The target is a DNA replication protein from Salinicoccus.

Target sequence: MLEKYIRNITFPVNKILFDHYSELGLDESEVIILIKLMEHHSDSRPLPDITQLTEGTTLSGRAINMIMEQLIGKSFIEISHDTAERGKAEILSVEPAYRKLAEFISSDKKGVKDEHQIQELFSFVENLYGRALSPSEFERMNSWLADSGYSVDMIKESVNLAYKNQITSLQYVERILNNLNRTPLEPQRERPPVRDWLKGEDLDD

Starting nanobody, numbered sequentially along the chain: QVQLQESGGGLVQPGGSLRLSCAASGTDSELYLMGWYRQAPGKERELVASITSEGVAKYAESVEGRFTISRDNVKNTLYLQMNSLKPEDTAMYYCRDILRGSWGQGTQVTVSS

Backbone model:
């Protein structure tokens, strides 16, 4: 009961930030504070005071001041006055973080690397199958990258797994992708017996 | 608590220059993200320039190229060099510790012939 409640008390964390923050020049303390700032979905809001930013962390007020400066200097947040309202409090915006993340995905340097990986993916699959991909097959693979958010590596692994089973259907590859993307919490009606995982070696029981 | 005191304001002719200073004192006088703000008569207070402890500066469009914000971390002092002053720059200028929320009392800058 409490475990079900805990599983449902969540907020979304931007996956690009979570997976790539070191490449974006952020350390863990900066990422944690940025995530806390991004948790709110308002375009603009009053700048939180230092007390609010230290709650739930091990960071001192001095550390928070330095982290906020780093986030501003790295263009992940912006502080301004609210010119539409008569207020004297500074306004915090996290829109720069979203722009940085979008640029990271589509940058010429990252995009060139990703574009080469994508071209290598298509060539890899064509070479493996011994034929050119049809327009519908290209469209399906593009939807995996753009719409479903699968990585090039996940697609390669799934294609290889299907090919190991002598299957060159992208429909079958898609089934593999969907299974690999899922945490194995959904299909279980009941948890495994304690006996099974305590033994570890006895899978036939 | 940080205490902020501005100085260097005064009366100057159009095209002239002034240098504002903001000295920090008190038990927490180390400076972090700092800003110069101004308030002209009948207008809202606006940010003029800001600077991080590492020296990364940003400027309002109306002053970019004419004003220079700087700091001395040893003296815990913030500066605003104002060149090519215009009558529109006439305002009370305030020093602010942006993240901690402290304000100075302000120094008047008047640009008139």
């Amino acid at each position: 009961m409490l475990e079900k409640y805990i599983r449902n008390i969540t907020f979304p964390v931007n996956k690009i930030l979570f997976d790539h923050y070191s490449e974006l020049g952020l350390d863990e303390s900066e990422v944690i504070i940025l995530i806390k700032l991004m948790e709110h979905h308002s375009d603009s809001r009053p700048l939180p005071d230092i007390t609010q930013l230290t709650e739930g962390t091990t960071l001192s007020g001095r550390a928070i001041n330095m982290i906020m400066e780093q986030l501003i200097g790295k263009s992940f947040i912006e502080i301004s006055h609210d010119t539409a309202e008569r207020g004297k409090a500074e306004i915090l915006s996290v829109e720069p973080a979203y722009r940085k993340l979008a640029e990271f995905i589509s940058s010429d340097k990252k995009g060139v690397k990703d574009e080469h990986q994508i071209q290598e993916l298509f060539s890899f699959v064509e070479n493996l199958y011994g034929r050119a991909l049809s327009p519908s097959e290209f469209e399906r693979m593009n939807s995996w990258l753009a719409d479903s958010g699968y990585s090039v590596d996940m697609i390669k692994e799934s294609v290889n797994l299907a090919y190991k089973n002598q299957i060159t259907s992208l429909q079958y590859v898609e089934r593999i992708l969907n299974n690999l993307n899922r945490t194995p919490l959904e299909p279980q009606r009941e948890r495994p017996p304690v006996r099974d995982w305590l033994k570890g070696e006895d899978l036939d029981d | 608590q940080v205490q902020l005191q501005e100085s260097g304001g005064g009366l100057v002719q159009p095209g002239g220059s002034l240098r504002l200073s903001c000295a920090a004192s008190g038990t927490d006088s180390e400076l972090y993200l700092m800003g110069w703000y101004r308030q002209a008569p009948g207008k809202e207070r606006e940010l003029v320039a800001s600077i991080t402890s590492e020296g990364v500066a940003k400027y309002a469009e109306s002053v970019e190229g004419r004003f220079t914000i700087s700091r001395d971390n040893v003296k815990n002092t913030l500066y605003l060099q104002m060149n090519s002053l215009k009558p529109e720059d006439t305002a009370m200028y305030y020093c602010r510790d942006i993240l901690r929320g402290s304000w100075g009392q302000g120094t008047q800058v008047t640009v008139s012939s």

All structures and binding outcomes here are predicted from models of the complex, not measured.

## Mutant 1: S53P

Problem: The starting nanobody is the first parent, meaning the best design so far. Would you keep its CDR2 substitution S53P or drop it?

Solution: Drop it; predicted binding suffers greatly. The binder's Ser53 hydrogen-bonds to the target's Glu69 through both backbone and side chain, whereas the mutant has no reliable docked structure. Proline lacks an amide hydrogen and restricts the loop, so it probably disrupts the backbone bond.

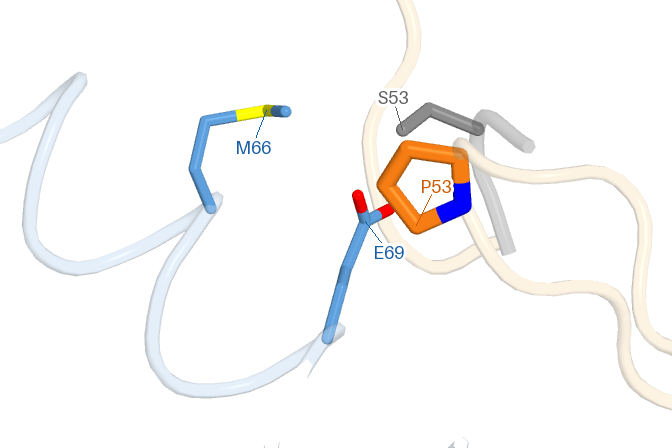
S53P laid onto the parent's pose near the target's Met66 and Glu69, with the old side chain gray, the new one orange and target residues blue. Only one of the repeated predictions is pictured each time, with dashes for its possible hydrogen bonds; the description keeps to bonds found in a majority of the models.

## Mutant 2: L99F

Problem: Choose one label for L99F in CDR3: beneficial, detrimental or neutral.

Solution: Beneficial, by prediction. The binder's Leu99 rests against the target's Asn65 and Met68. Phenylalanine keeps both contacts and also reaches the target's Ile50, Glu69 and Ile72, so the larger ring seems to cover this partly hydrophobic surface more fully. This mutant becomes the parent.

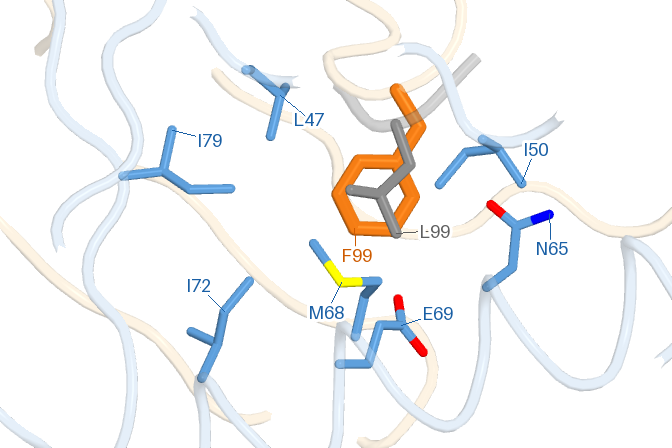
L99F with the target's Leu47, Ile50, Asn65, Met68, Glu69, Ile72 and Ile79.

## Mutant 3: S53L

Problem: Does S53L in CDR2 weaken predicted binding?

Solution: No, it strengthens it. Leucine gives up serine's side-chain hydrogen bond to the target's Glu69, but keeps the backbone bond and lies against the target's Met66 and Glu69. The binder's framework Tyr37 and Leu47 gain contacts with the target's His81, while binder residues Thr52 and Glu54 lose theirs. Together with the proline result, this suggests that position 53 needs its backbone bond more than a hydroxyl. The parent now carries S53L/L99F.

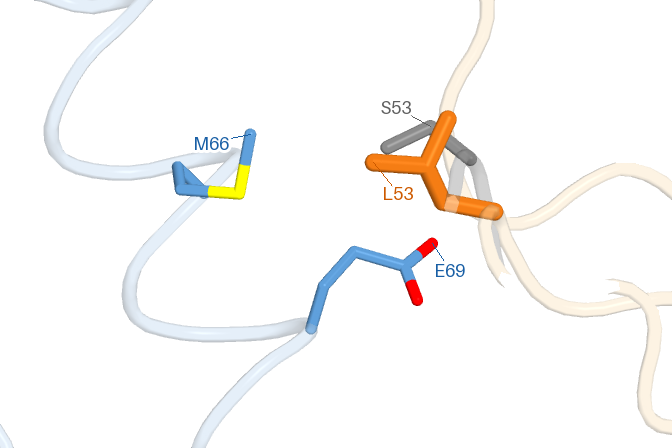
S53L beside the target's Met66 and Glu69.

## Mutant 4: Y32F/R100Q

Problem: What does Y32F/R100Q, spanning CDR1 and CDR3, do to predicted affinity?

Solution: It reduces it. Like tyrosine, the binder's Phe32 touches the target's Asn65, Met66 and Glu69. The binder's Arg100 only grazes the target's Ile50 and Asn65, and glutamine makes no lasting contact. The binder's Phe99 also loses the target's Ile50, which may contribute, but the loss cannot be assigned to either substitution alone.

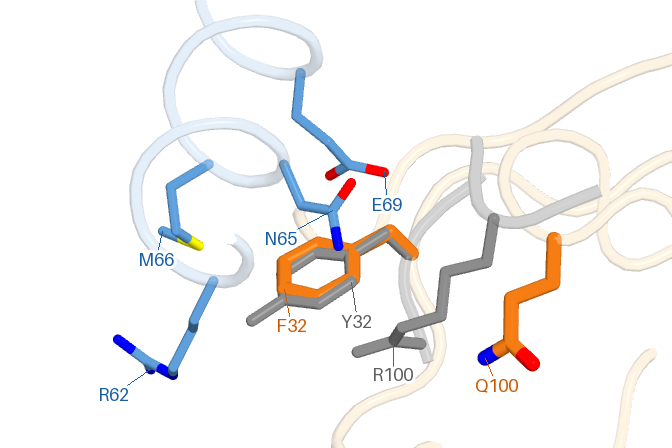
Y32F/R100Q with the target's Arg62, Asn65, Met66 and Glu69.

## Mutant 5: L33H

Problem: Explain whether L33H in CDR1 gains or loses affinity compared with the parent.

Solution: Neither; predicted affinity is about the same. The binder's Leu33 touches the target's Ile79 and makes a backbone hydrogen bond to its Glu69. Histidine instead meets Glu69 with its side chain, both packing and hydrogen-bonding, while its backbone bonds to the target's Asn65. The binder's Tyr32 gains the target's Ile50, Gly61 and Arg62, but binder residues Tyr32, Leu53 and Ile98 each give up some packing. The changes apparently cancel, and the parent stays.

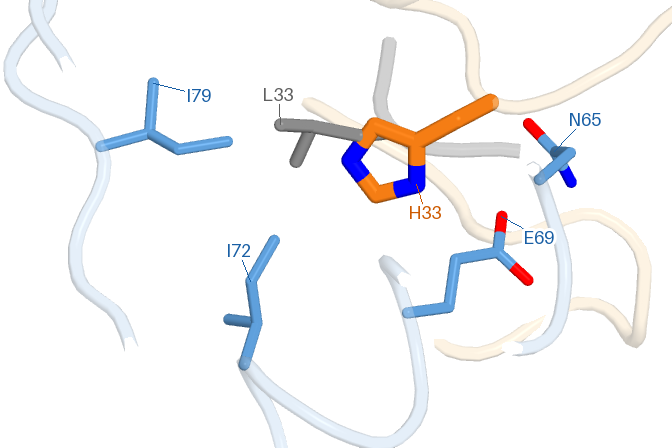
L33H among the target's Asn65, Glu69, Ile72 and Ile79.

## Mutant 6: Y32W/F99S

Problem: Would you keep Y32W/F99S, in CDR1 and CDR3, or drop it?

Solution: Drop it; predicted binding is far worse, and the complex cannot be modelled with confidence. In the parent, both rings lie against the target helix bearing Asn65 and Glu69. Serine is probably too small and polar to replace the binder's Phe99, and tryptophan may crowd position 32, but their effects are not separated here.

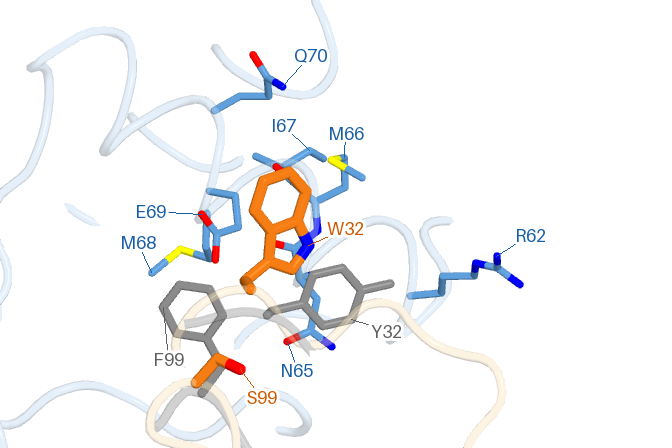
Y32W/F99S laid onto the parent's pose near the target's Arg62, Asn65, Met66, Met68 and Glu69.

## Mutant 7: E30R/R100Q

Problem: Is E30R/R100Q, in CDR1 and CDR3, beneficial, detrimental or neutral?

Solution: Strongly detrimental in the prediction, with no dependable binding mode. The binder's Glu30 forms a salt bridge with the target's Arg62, so arginine would put like charges together. That is a plausible cause, although R100Q, which replaces a lightly contacting side chain, may share responsibility.

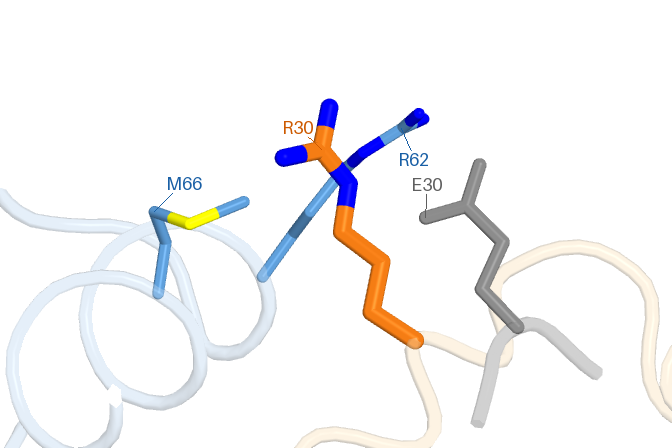
E30R laid onto the parent's pose near the target's Arg62 and Met66.

## Mutant 8: S50G

Problem: Does S50G in CDR2 weaken predicted binding?

Solution: Yes, severely, and the mutant's placement is uncertain. The binder's Ser50 makes no persistent contact with the target, so contacts do not explain this. Glycine's flexibility might unsettle the strand that supports CDR2.

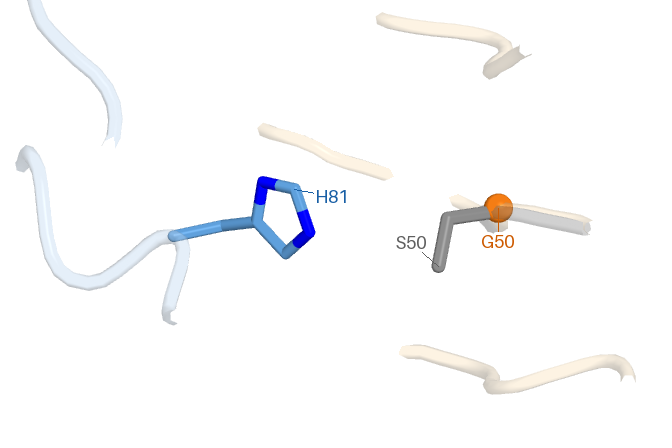
S50G laid onto the parent's pose near the target's His81.

## Mutant 9: F99L

Problem: What does F99L in CDR3 do to predicted affinity?

Solution: It reduces it sharply. Leucine still touches the target's Ile50, Asn65 and Met68, but no longer reaches its Glu69 or Ile72. The binder's Tyr37 also loses its hydrogen bond to the target's His81. This reversal supports the idea that position 99 benefits from the ring's reach, with Leu53 present as well as with Ser53.

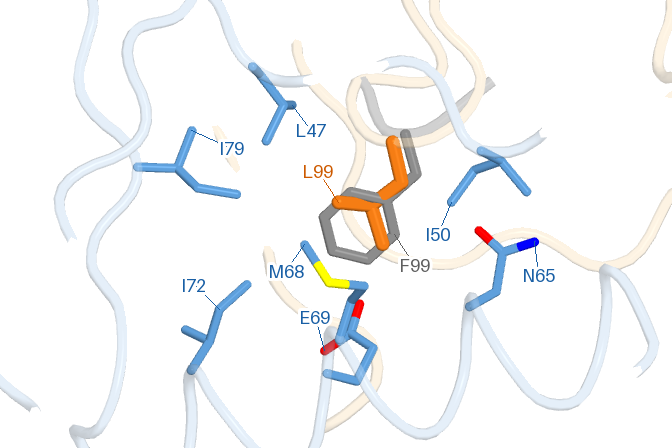
F99L with the target's Leu47, Ile50, Asn65, Met68, Glu69, Ile72 and Ile79.

## Mutant 10: L33Y

Problem: Does L33Y in CDR1 gain or lose affinity relative to the parent, and why?

Solution: It loses a great deal of predicted affinity. Tyrosine keeps leucine's contacts with the target's Glu69 and Ile79 and adds its Ile72, and CDR2 gains contacts too. However, the binder's Tyr37 loses its bond to the target's His81, and binder residues Leu47 and Arg96 lose packing against the target's His81 and Glu90, respectively. Bulkier than leucine or histidine, tyrosine may favor the helix at the expense of these loop residues.

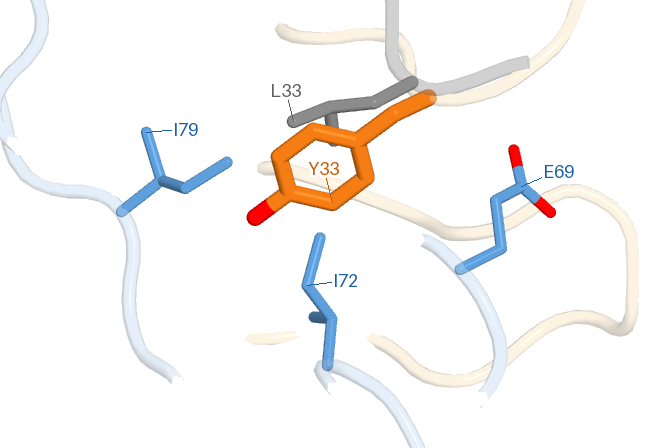
L33Y beside the target's Glu69, Ile72 and Ile79.

## Mutant 11: V56K

Problem: Would you keep V56K in CDR2 or drop it?

Solution: Either way; predicted binding hardly shifts. Neither valine nor lysine stays in contact with the target, which probably explains why the new charge is tolerated. The parent is unchanged.

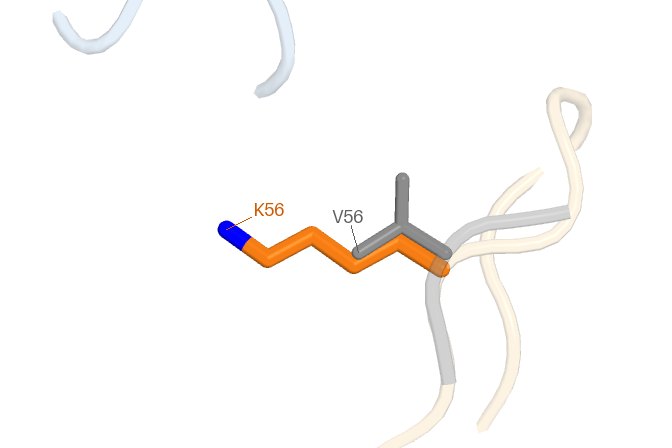
V56K, with no target residue close enough to be drawn.

## Mutant 12: I98W

Problem: Label I98W in CDR3 as beneficial, detrimental or neutral.

Solution: Detrimental, by a wide predicted margin. The binder's Ile98 sits against the target's Glu90, whereas the tryptophan mutant yields no trustworthy complex. The indole may be the wrong shape for this space or may disturb CDR3.

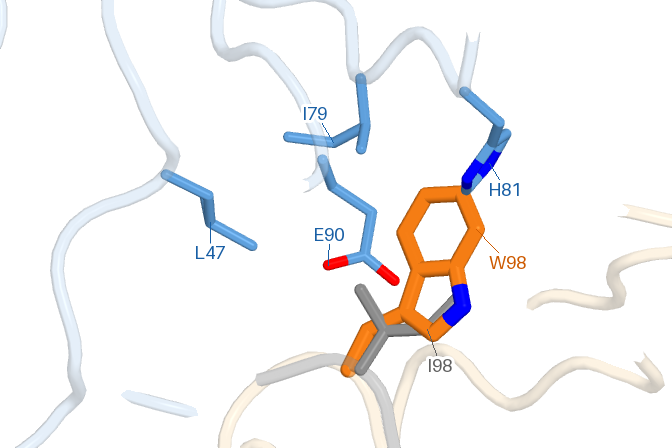
I98W laid onto the parent's pose near the target's Leu47, Ile79, His81 and Glu90.

## Mutant 13: I98L

Problem: Does I98L in CDR3 weaken predicted binding?

Solution: Yes, greatly; the model finds no convincing arrangement. Leucine matches isoleucine in size and hydrophobicity, so bulk cannot account for both results at this position, and the contact with the target's Glu90 explains little. Isoleucine's branching next to the backbone may help hold CDR3 in shape.

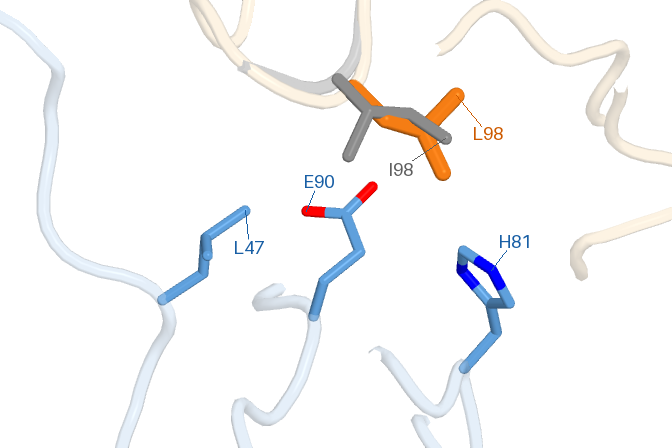
I98L laid onto the parent's pose near the target's Leu47, His81 and Glu90.

## Mutant 14: K58W

Problem: How does K58W in CDR2 affect predicted affinity?

Solution: It lowers it drastically, leaving no well-defined complex. The binder's Lys58 only brushes the target's Ile79, too little to explain the loss. A rigid indole may not fit where a flexible lysine does.

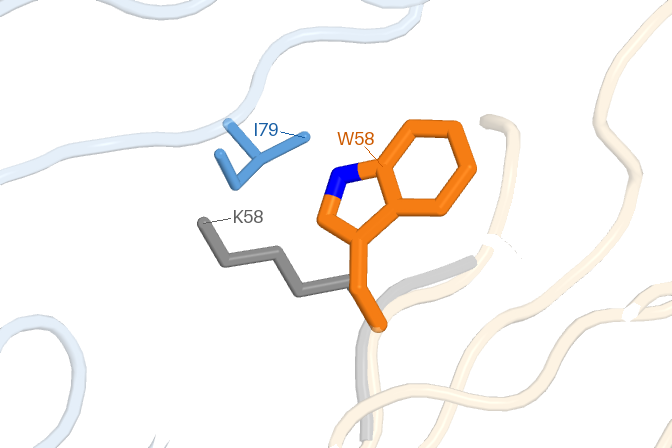
K58W laid onto the parent's pose near the target's Ile79.

## Mutant 15: L33H/V56K

Problem: Explain whether L33H/V56K, in CDR1 and CDR2, gains or loses affinity compared with the parent.

Solution: It gains predicted affinity, although each substitution alone is about neutral. The binder's His33 again trades leucine's contacts for hydrogen bonds to the target's Asn65 and Glu69, and its Lys56 remains out of contact. The nanobody shifts on the target, and its Tyr32 gains the target's Ile50 and Gly61 and a hydrogen bond to the target's Arg62 backbone. Most of this also happens with L33H alone, so the contacts leave the pair's advantage unexplained. Both substitutions join the parent.

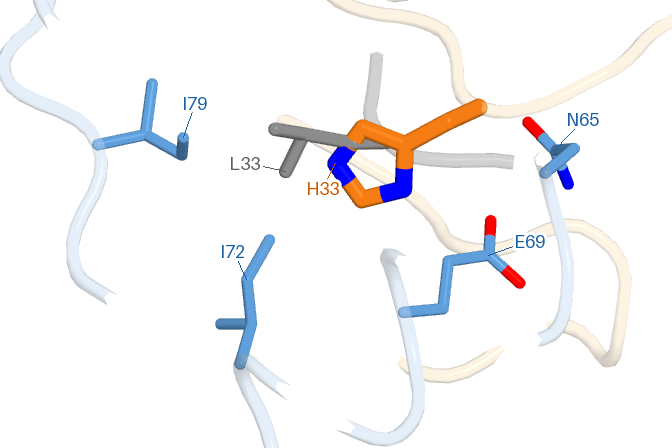
L33H in the double mutant, with the target's Asn65, Glu69, Ile72 and Ile79.

## Mutant 16: E30K

Problem: Would you keep E30K in CDR1 or drop it?

Solution: Drop it; predicted binding suffers. Lysine loses glutamate's salt bridge to the target's Arg62 and finds no other partner. The nanobody moves and its Asp28 pairs with that arginine instead, but its Tyr32 loses the target's Ile50, Gly61 and Arg62. The substitute bridge apparently does not make up for these losses.

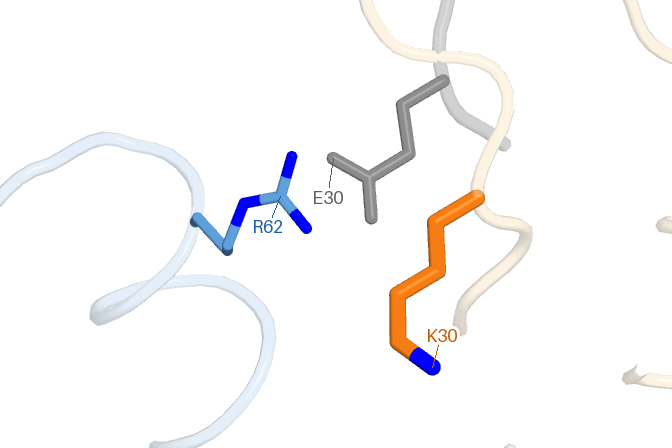
E30K beside the target's Arg62.

## What the predictions favor

The best design carries L33H/S53L/V56K/L99F. It is predicted to bind far better than the starting nanobody, with a confidently modelled interface.

Final sequence: QVQLQESGGGLVQPGGSLRLSCAASGTDSELYHMGWYRQAPGKERELVASITLEGKAKYAESVEGRFTISRDNVKNTLYLQMNSLKPEDTAMYYCRDIFRGSWGQGTQVTVSS

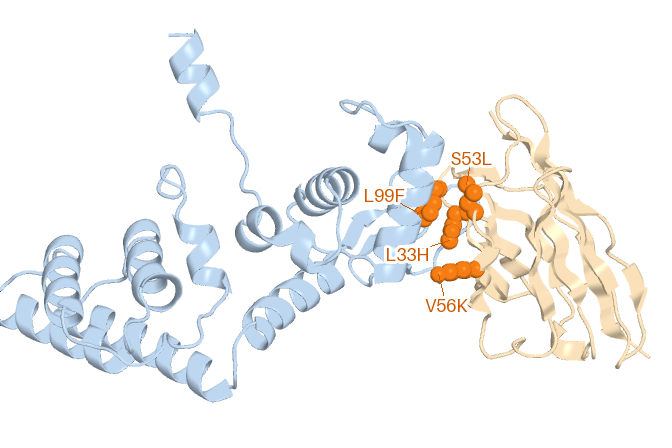
The final complex, with the target pale blue, the binder pale orange and side chains that differ from the start as orange spheres.

Along the target's helix, the predictions favor an acidic binder residue at 30 to pair with the target's Arg62, and tyrosine at 32 to pack nearby and bond to that arginine's backbone. The target's Glu69 takes hydrogen bonds from the binder's His33, favored together with Lys56, and from the backbone at binder position 53, where leucine adds packing. Binder position 99 suits phenylalanine, which finally covers the target's Leu47, Ile50, Asn65 and Met68.

The target's loop residues form a second anchor. The binder's Tyr37 hydrogen-bonds to the target's His81 and Glu90, its Arg96 forms a salt bridge with that glutamate, and its Trp103 lies against the target's Ala84, Glu85 and Arg86. These binder positions are untested, but their modelled contacts argue for preserving them.

In the binder, the predictions disfavor positive charge at 30, tyrosine at 33, proline at 53 and a smaller side chain at 99. They also favor retaining Ser50, Lys58 and Ile98, where the substitutions tried are costly even though these residues make little direct contact.